The target was sirohydrochlorin cobaltochelatase from Methanosarcinaceae: MTEKLGILAIGHGSKLPYNKEVVSQIADYIAQKHSDVVVRAGFMENSEPTLEEAIAGFAGTGVTKIAAVPVFLASGVHITKDIPGILSLDEKGCGILNIDGKDVPLCYAKPLGADELIADLVFKRVQEAL

The starting binder was a nanobody: QVQLVESGGALVQPGGSLRLSCAASGFTFSRAVVRWYRQAPGKEREWVAAIQLRLILITYEDSVKGRFTISRDDARNTVYLQMNSLKPEDTAVYYCAALELPGALFVKLRGLYYHWGQGTQVTVSS

Predicted structure:
Amino acid sequence: MTEKLGILAIGHGSKLPYNKEVVSQIADYIAQKHSDVVVRAGFMENSEPTLEEAIAGFAGTGVTKIAAVPVFLASGVHITKDIPGILSLDEKGCGILNIDGKDVPLCYAKPLGADELIADLVFKRVQEAL
Amino acid sequence: QVQLVESGGALVQPGGSLRLSCAASGFTFSRAVVRWYRQAPGKEREWVAAIQLRLILITYEDSVKGRFTISRDDARNTVYLQMNSLKPEDTAVYYCAALELPGALFVKLRGLYYHWGQGTQVTVSS
């Protein structure tokens, strides 16, 4: 009856904690700013939760659709081939998940890319180093 | 040894229904992606539907959405394709293909190969 958005924030993962910490914090910021969405971070390798575990984490939350967003600056082989292939998405980047017995549409969003907000952050970091 | 065996192909009237089976062995079924393809005479093989078995994520080619349903039977290591409202343009040899993905921490598809079944003929004709 009520539409509820789930956001799967996808990180690469690493053996060191830094990627997980950054992506998890970004997911927390999204959840803080948008109380009406459910956000779960998931990692491709070397970090937990895995993508599968993060997807399972939407069970019982009432989400009716999911957007999977790679928390990456730019596209690459992981964005264009590995993630869509592992998920077996259609040519529009979408599919239907079964979560807790319910069919939930999932679509794959673009990575961060070039954005004025990112340019502002870069300049802030420059100012901090001086 | 990985094996995929399709069955259930038949001659049916337009508007009829069929259920195809893809029986799998020789790999961990729950970690696989299973895809259905079809090839009409003189045409290139085209993707029809897929199921990501670990995530239970299902996708369909646009022309079969709402008519075809993919499902699984874990006890029999079998994926099904239920085909309803069949049209003459659905006439083809239907193939299943499977890709076993490594554990939950895999990230690369390079060096992984689909295994193919032998195909089953579906003919939709009066």

The site combined hydrophobic target residues, including Met44, Ile86 and Leu87, with acidic ones such as Glu52 and Asp82, and a strand around Ile96. The nanobody engaged it mainly through its CDR2 and CDR3 loops. Numbering is sequential along each chain, not an antibody scheme.

Each candidate was built on the incumbent, the best design so far, and compared with it. All structures and outcomes were model predictions, so experiments might show something different.

## Candidate 1: Arg35 to Thr, Leu109 to Lys

In CDR1, Arg35 had grazed target Ser88. In CDR3, Leu109 had rested against target Asp82 and Gly85, with a backbone hydrogen bond to Asp82. Predicted binding was far weaker, and the binder could not be placed reliably. Lysine may have suited this helix surface poorly despite the nearby acid, though either replacement could have been responsible.

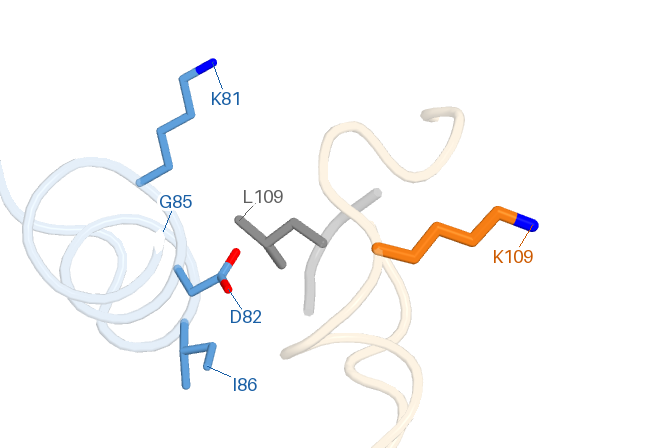
Leu109 (gray) to Lys (orange), overlaid on the incumbent's pose near target Asp82, Gly85 and Ile86 (blue). These views use one predicted model apiece and draw its polar contacts as dashes; the text goes by what most predictions agree on, which may be fewer bonds.

## Candidate 2: Gln52 to Leu, Leu55 to Met

Within CDR2, Gln52 had hydrogen-bonded to the target's Ile86 backbone and touched Leu87, while Leu55 lay against target Glu52 and Ile55. The pair was predicted to destabilize the complex severely. No dependable pose emerged, but leucine's side chain cannot make glutamine's hydrogen bond, a plausible cost.

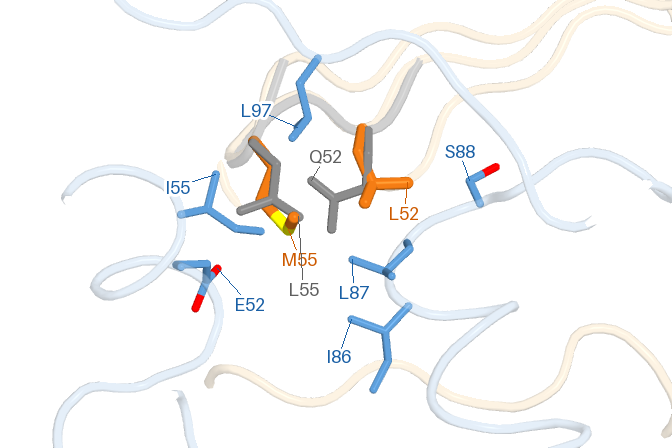
Gln52 to Leu and Leu55 to Met, overlaid on the incumbent's pose near target Glu52, Ile55, Ile86 and Leu87.

## Candidate 3: Ile58 to Arg, Leu105 to Phe

Ile58 in CDR2 had paired backbones with target Ile96, and Leu105 in CDR3 had only brushed target Met44, Glu45 and Thr50. The modelled interaction got stronger, making this the incumbent.

Arg58 kept the pairing, hydrogen-bonded to the target's Leu97 backbone and formed a salt bridge with Asp103. Phe105 settled against target Met44, Leu51 and Ile86. Charge pairing, fuller hydrophobic packing or both probably outweighed the contacts lost, including those between binder Ile56 and target Asn98.

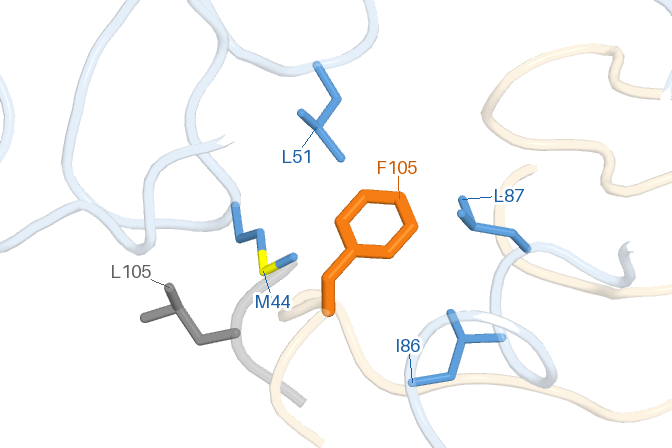
Leu105 to Phe near target Met44, Leu51, Ile86 and Leu87, with the old binder overlaid on the new pose.

## Candidate 4: Ile56 to Asn, Ala104 to Ser

Ile56 had been left skimming target Ile96 and Leu97, while Ala104 in CDR3 scarcely reached target Glu45. The predicted effect was positive, and both replacements were carried forward.

Asn56 remained peripheral, but Ser104 hydrogen-bonded to Glu45. Backbone hydrogen bonds also appeared from binder Phe105 to target Met44 and from binder Leu109 to target Asp82. This suggested a better-seated CDR3, although serine's contribution was not isolated.

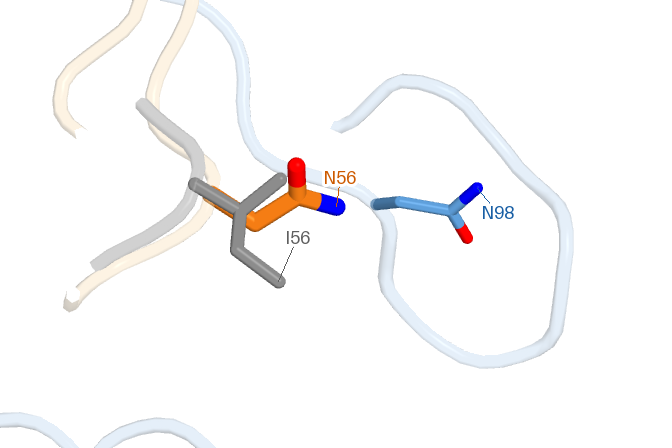
Ile56 to Asn beside target Asn98.

## Candidate 5: Gln52 to Tyr, Phe106 to Glu

Gln52 had bonded to the target's Ile86 backbone, and Phe106 in CDR3 had nestled among target His12, Met44, Phe72 and His78. These replacements were expected to hurt badly. The pose was uncertain, but a charge in that largely aromatic patch, or crowding by tyrosine, could explain the result.

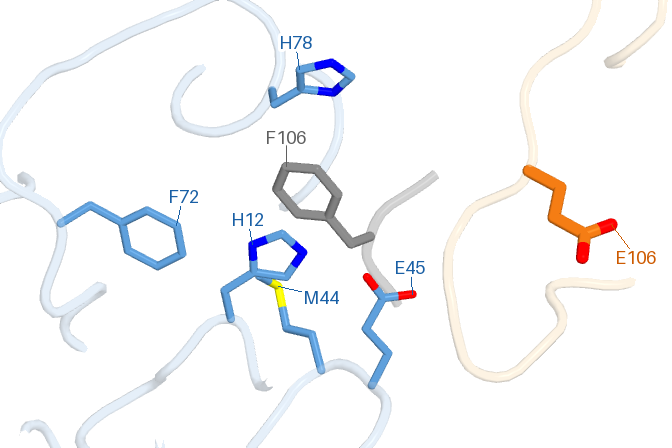
Phe106 to Glu, overlaid on the incumbent's pose near target His12, Met44, Phe72 and His78.

## Candidate 6: Arg58 to Phe, Leu109 to Gln

Arg58 had engaged target Ile96, Leu97 and Asp103, while Leu109 covered target Asp82, Gly85 and Ile86. Predicted binding became much weaker. Phe58 stayed paired with Ile96 but lost the salt bridge and the Leu97 bond, and Gln109 merely grazed Asp82. Both loops apparently gave up useful contacts.

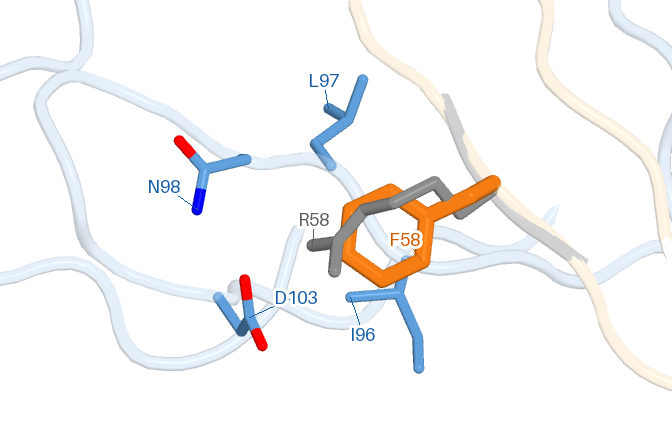
Arg58 to Phe beside target Ile96, Leu97 and Asp103.

## Candidate 7: Leu55 to Ile, Leu109 to Ser

Leu55 had touched target Leu51, Glu52 and Ile55, and Leu109 had lain along the target's Asp82 helix. The predicted effect was strongly negative. The binder's new isoleucine traded Leu51 for Leu87, while Ser109 hardly reached Asp82. Lost packing on the helix seemed the likelier cause.

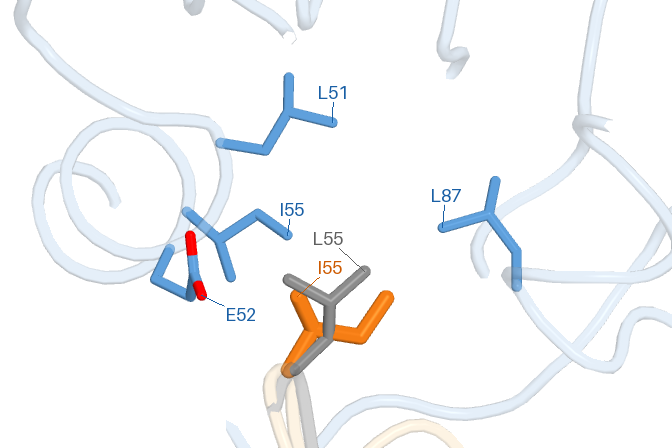
Leu55 to Ile among target Leu51, Glu52, Ile55 and Leu87.

## Candidate 8: Arg54 to Lys, Phe106 to Tyr

Arg54 in CDR2 had formed a salt bridge with target Glu52, and Phe106 had occupied the patch around target Phe72. The modelled interaction got weaker. Lys54 lost the bridge despite keeping the charge, and Tyr106 exchanged target Met44 and Phe72 for Glu45. Even conservative replacements can apparently upset reach and fit.

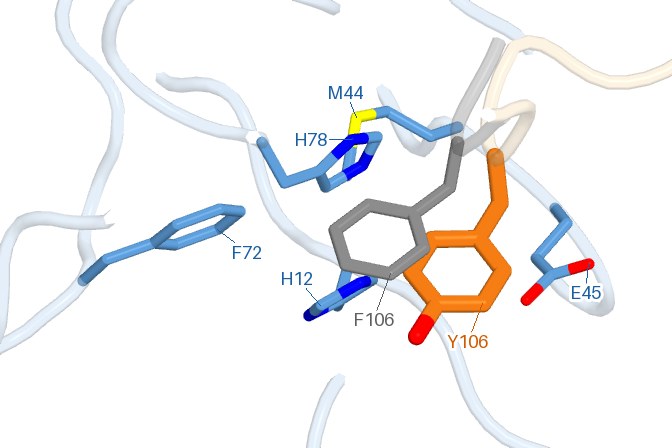
Phe106 to Tyr near target His12, Met44, Glu45, Phe72 and His78.

## Candidate 9: Ser104 to Tyr, Leu109 to Tyr

Ser104 had hydrogen-bonded to target Glu45, and Leu109 had sat against target Asp82, Gly85 and Ile86. The two tyrosines were predicted to destabilize the complex. Tyr104 moved onto target Met44, Leu51 and Ile86, perhaps competing with binder Phe105, which lost its backbone bond. Tyr109 made only a glancing contact with target Lys81.

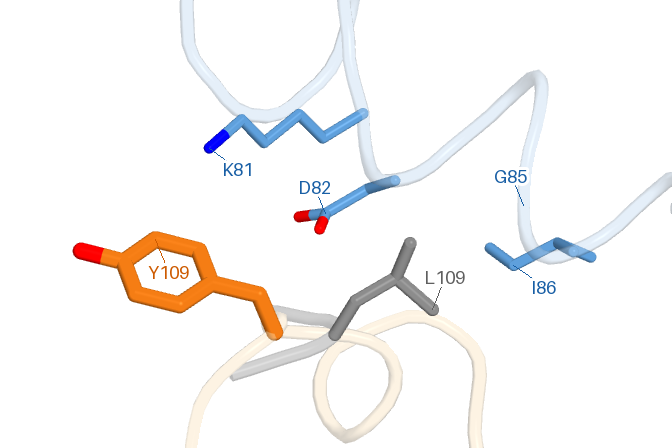
Leu109 to Tyr beside target Lys81, Asp82, Gly85 and Ile86.

## Candidate 10: Arg54 to His, Asn56 to Asp

Arg54 had paired with target Glu52, while Asn56 hovered by the target's Ile96 strand. Predicted binding was far weaker. His54 offered Glu52 a hydrogen bond in place of the salt bridge, and Asp56 stayed marginal. Removing a positive charge while adding a negative one probably suited this acidic site poorly.

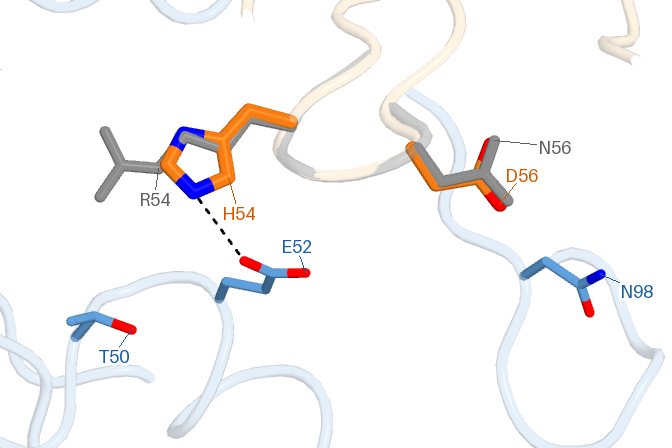
Arg54 to His and Asn56 to Asp near target Thr50, Glu52 and Asn98.

## Candidate 11: Gln52 to Met, Ser104 to Phe

Both old residues had made hydrogen bonds, Gln52 to the target's Ile86 backbone and Ser104 to its Glu45. Replacing them was expected to hurt. Met52 touched target Ile86 and Leu87 without that bond, and Phe104 took up the hydrophobic patch, where binder Phe105 lost target Leu51. Nonpolar contact seemingly could not repay the missing bonds.

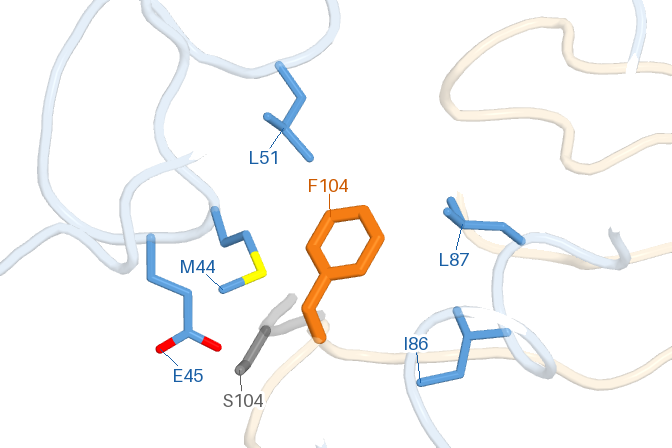
Ser104 to Phe near target Met44, Glu45, Leu51 and Ile86, with the old binder overlaid on the new pose.

## Candidate 12: Gln52 to Thr, Phe106 to Leu

Gln52 had reached the target's Ile86 backbone, and Phe106 had met target His12, Met44, Phe72 and His78. Here the predicted effect was negative. The shorter Thr52 bonded to the target's Leu87 backbone instead, and binder Leu106 touched Glu45 but missed Phe72. Either the shifted bond or the absent ring may have mattered.

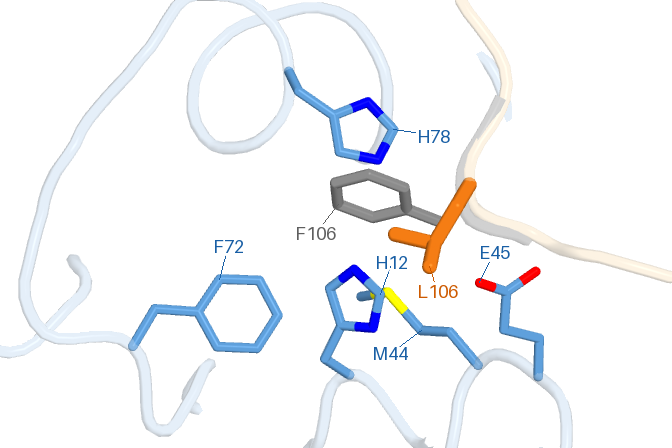
Phe106 to Leu near target His12, Met44, Phe72 and His78.

## Candidate 13: Ser104 to Pro, Leu109 to Ser

Ser104 had bonded to target Glu45, and Leu109 had covered the target's Asp82 helix. The modelled interaction weakened sharply. Pro104 touched target Leu51 instead, Ser109 had no lasting contact, and binder Phe105 lost its bond to target Met44. CDR3 had probably loosened at two points.

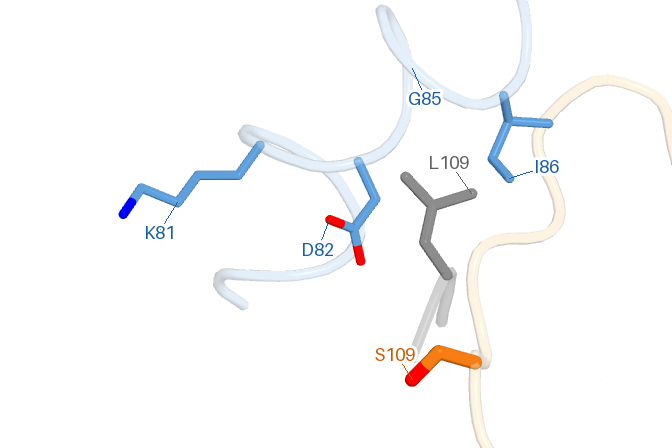
Leu109 to Ser beside target Asp82, Gly85 and Ile86.

## Candidate 14: Leu57 to Phe, Phe106 to Met

Leu57 in CDR2 had lain against target Leu87, Gly95, Ile96 and Leu97, and Phe106 against the target's Phe72 patch. Predicted binding was essentially unchanged, so the incumbent stayed. Phe57 additionally reached target Leu89 and Leu106, whereas binder Met106 traded Phe72 for Glu45. A gain may have offset a loss, or both replacements may have been neutral.

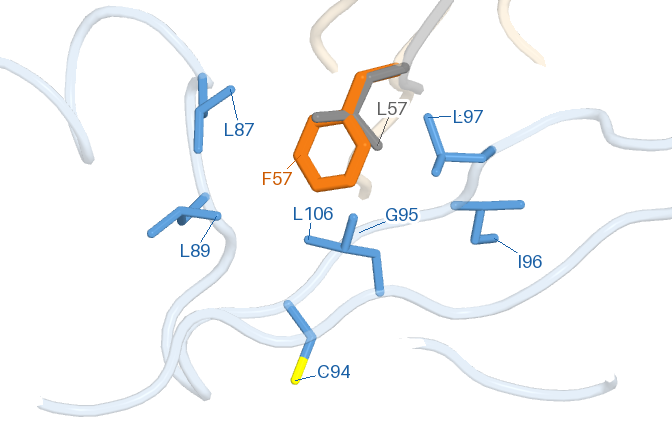
Leu57 to Phe among target Leu87, Leu89, Ile96, Leu97 and Leu106.

## Candidate 15: Arg58 to Ile, Leu109 to Ser

Arg58 had bridged to target Asp103, while Leu109 rested on target Asp82, Gly85 and Ile86. This combination was predicted to destabilize the complex greatly. Ile58 retained only the backbone pairing with target Ile96. Ser109 hydrogen-bonded to Asp82, apparently too little to make up for the lost packing and salt bridge.

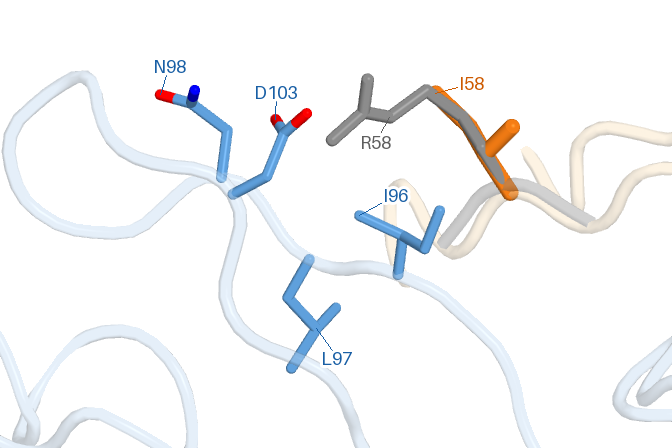
Arg58 to Ile beside target Ile96, Leu97 and Asp103.

## Candidate 16: Phe106 to Leu, Leu109 to Phe

Phe106 had contacted target Phe72 and its neighbours, and Leu109 the target's Asp82 helix. Swapping the two made predicted binding weaker. Phe109 preserved leucine's contacts, but binder Leu106 lost Phe72, and binder Arg35 lost a hydrogen bond to target Ser88. Those losses offered a possible explanation.

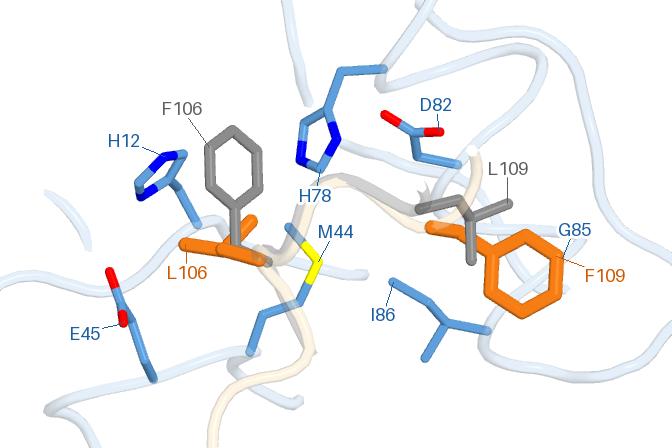
Phe106 to Leu and Leu109 to Phe near target His12, Met44, His78, Asp82 and Ile86.

## The resulting design

Candidate 4 was the best overall: QVQLVESGGALVQPGGSLRLSCAASGFTFSRAVVRWYRQAPGKEREWVAAIQLRLNLRTYEDSVKGRFTISRDDARNTVYLQMNSLKPEDTAVYYCAALELPGSFFVKLRGLYYHWGQGTQVTVSS

It carried Ile56 to Asn, Ile58 to Arg, Ala104 to Ser and Leu105 to Phe, and its predicted binding was far stronger than the starting design's.

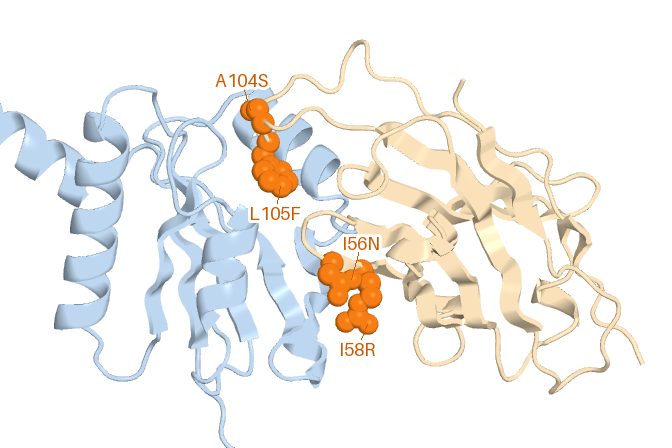
The final complex, with the target pale blue, the binder pale orange and the replaced side chains as orange spheres.

## What the target wants

Because replacements came in pairs, preferences at single positions remained inferences. In the binder's CDR2, the predictions favored glutamine at 52 to reach the target backbone, and arginines at 54 and 58 to pair with target Glu52 and Asp103. Between them belonged hydrophobic side chains: leucine at 55, and leucine or possibly phenylalanine at 57.

In CDR3, they favored a small hydrogen-bond donor at 104 facing target Glu45, phenylalanines at 105 and 106 for the patches around target Met44 and Phe72, and leucine at 109 against the helix.

Predicted binding was weaker in every candidate that replaced binder Gln52, removed either arginine, or put an aromatic residue or proline at 104. The most repeated warning concerned binder position 109, where aromatic replacements accompanied weaker predicted binding, and lysine, glutamine or serine always accompanied a large drop.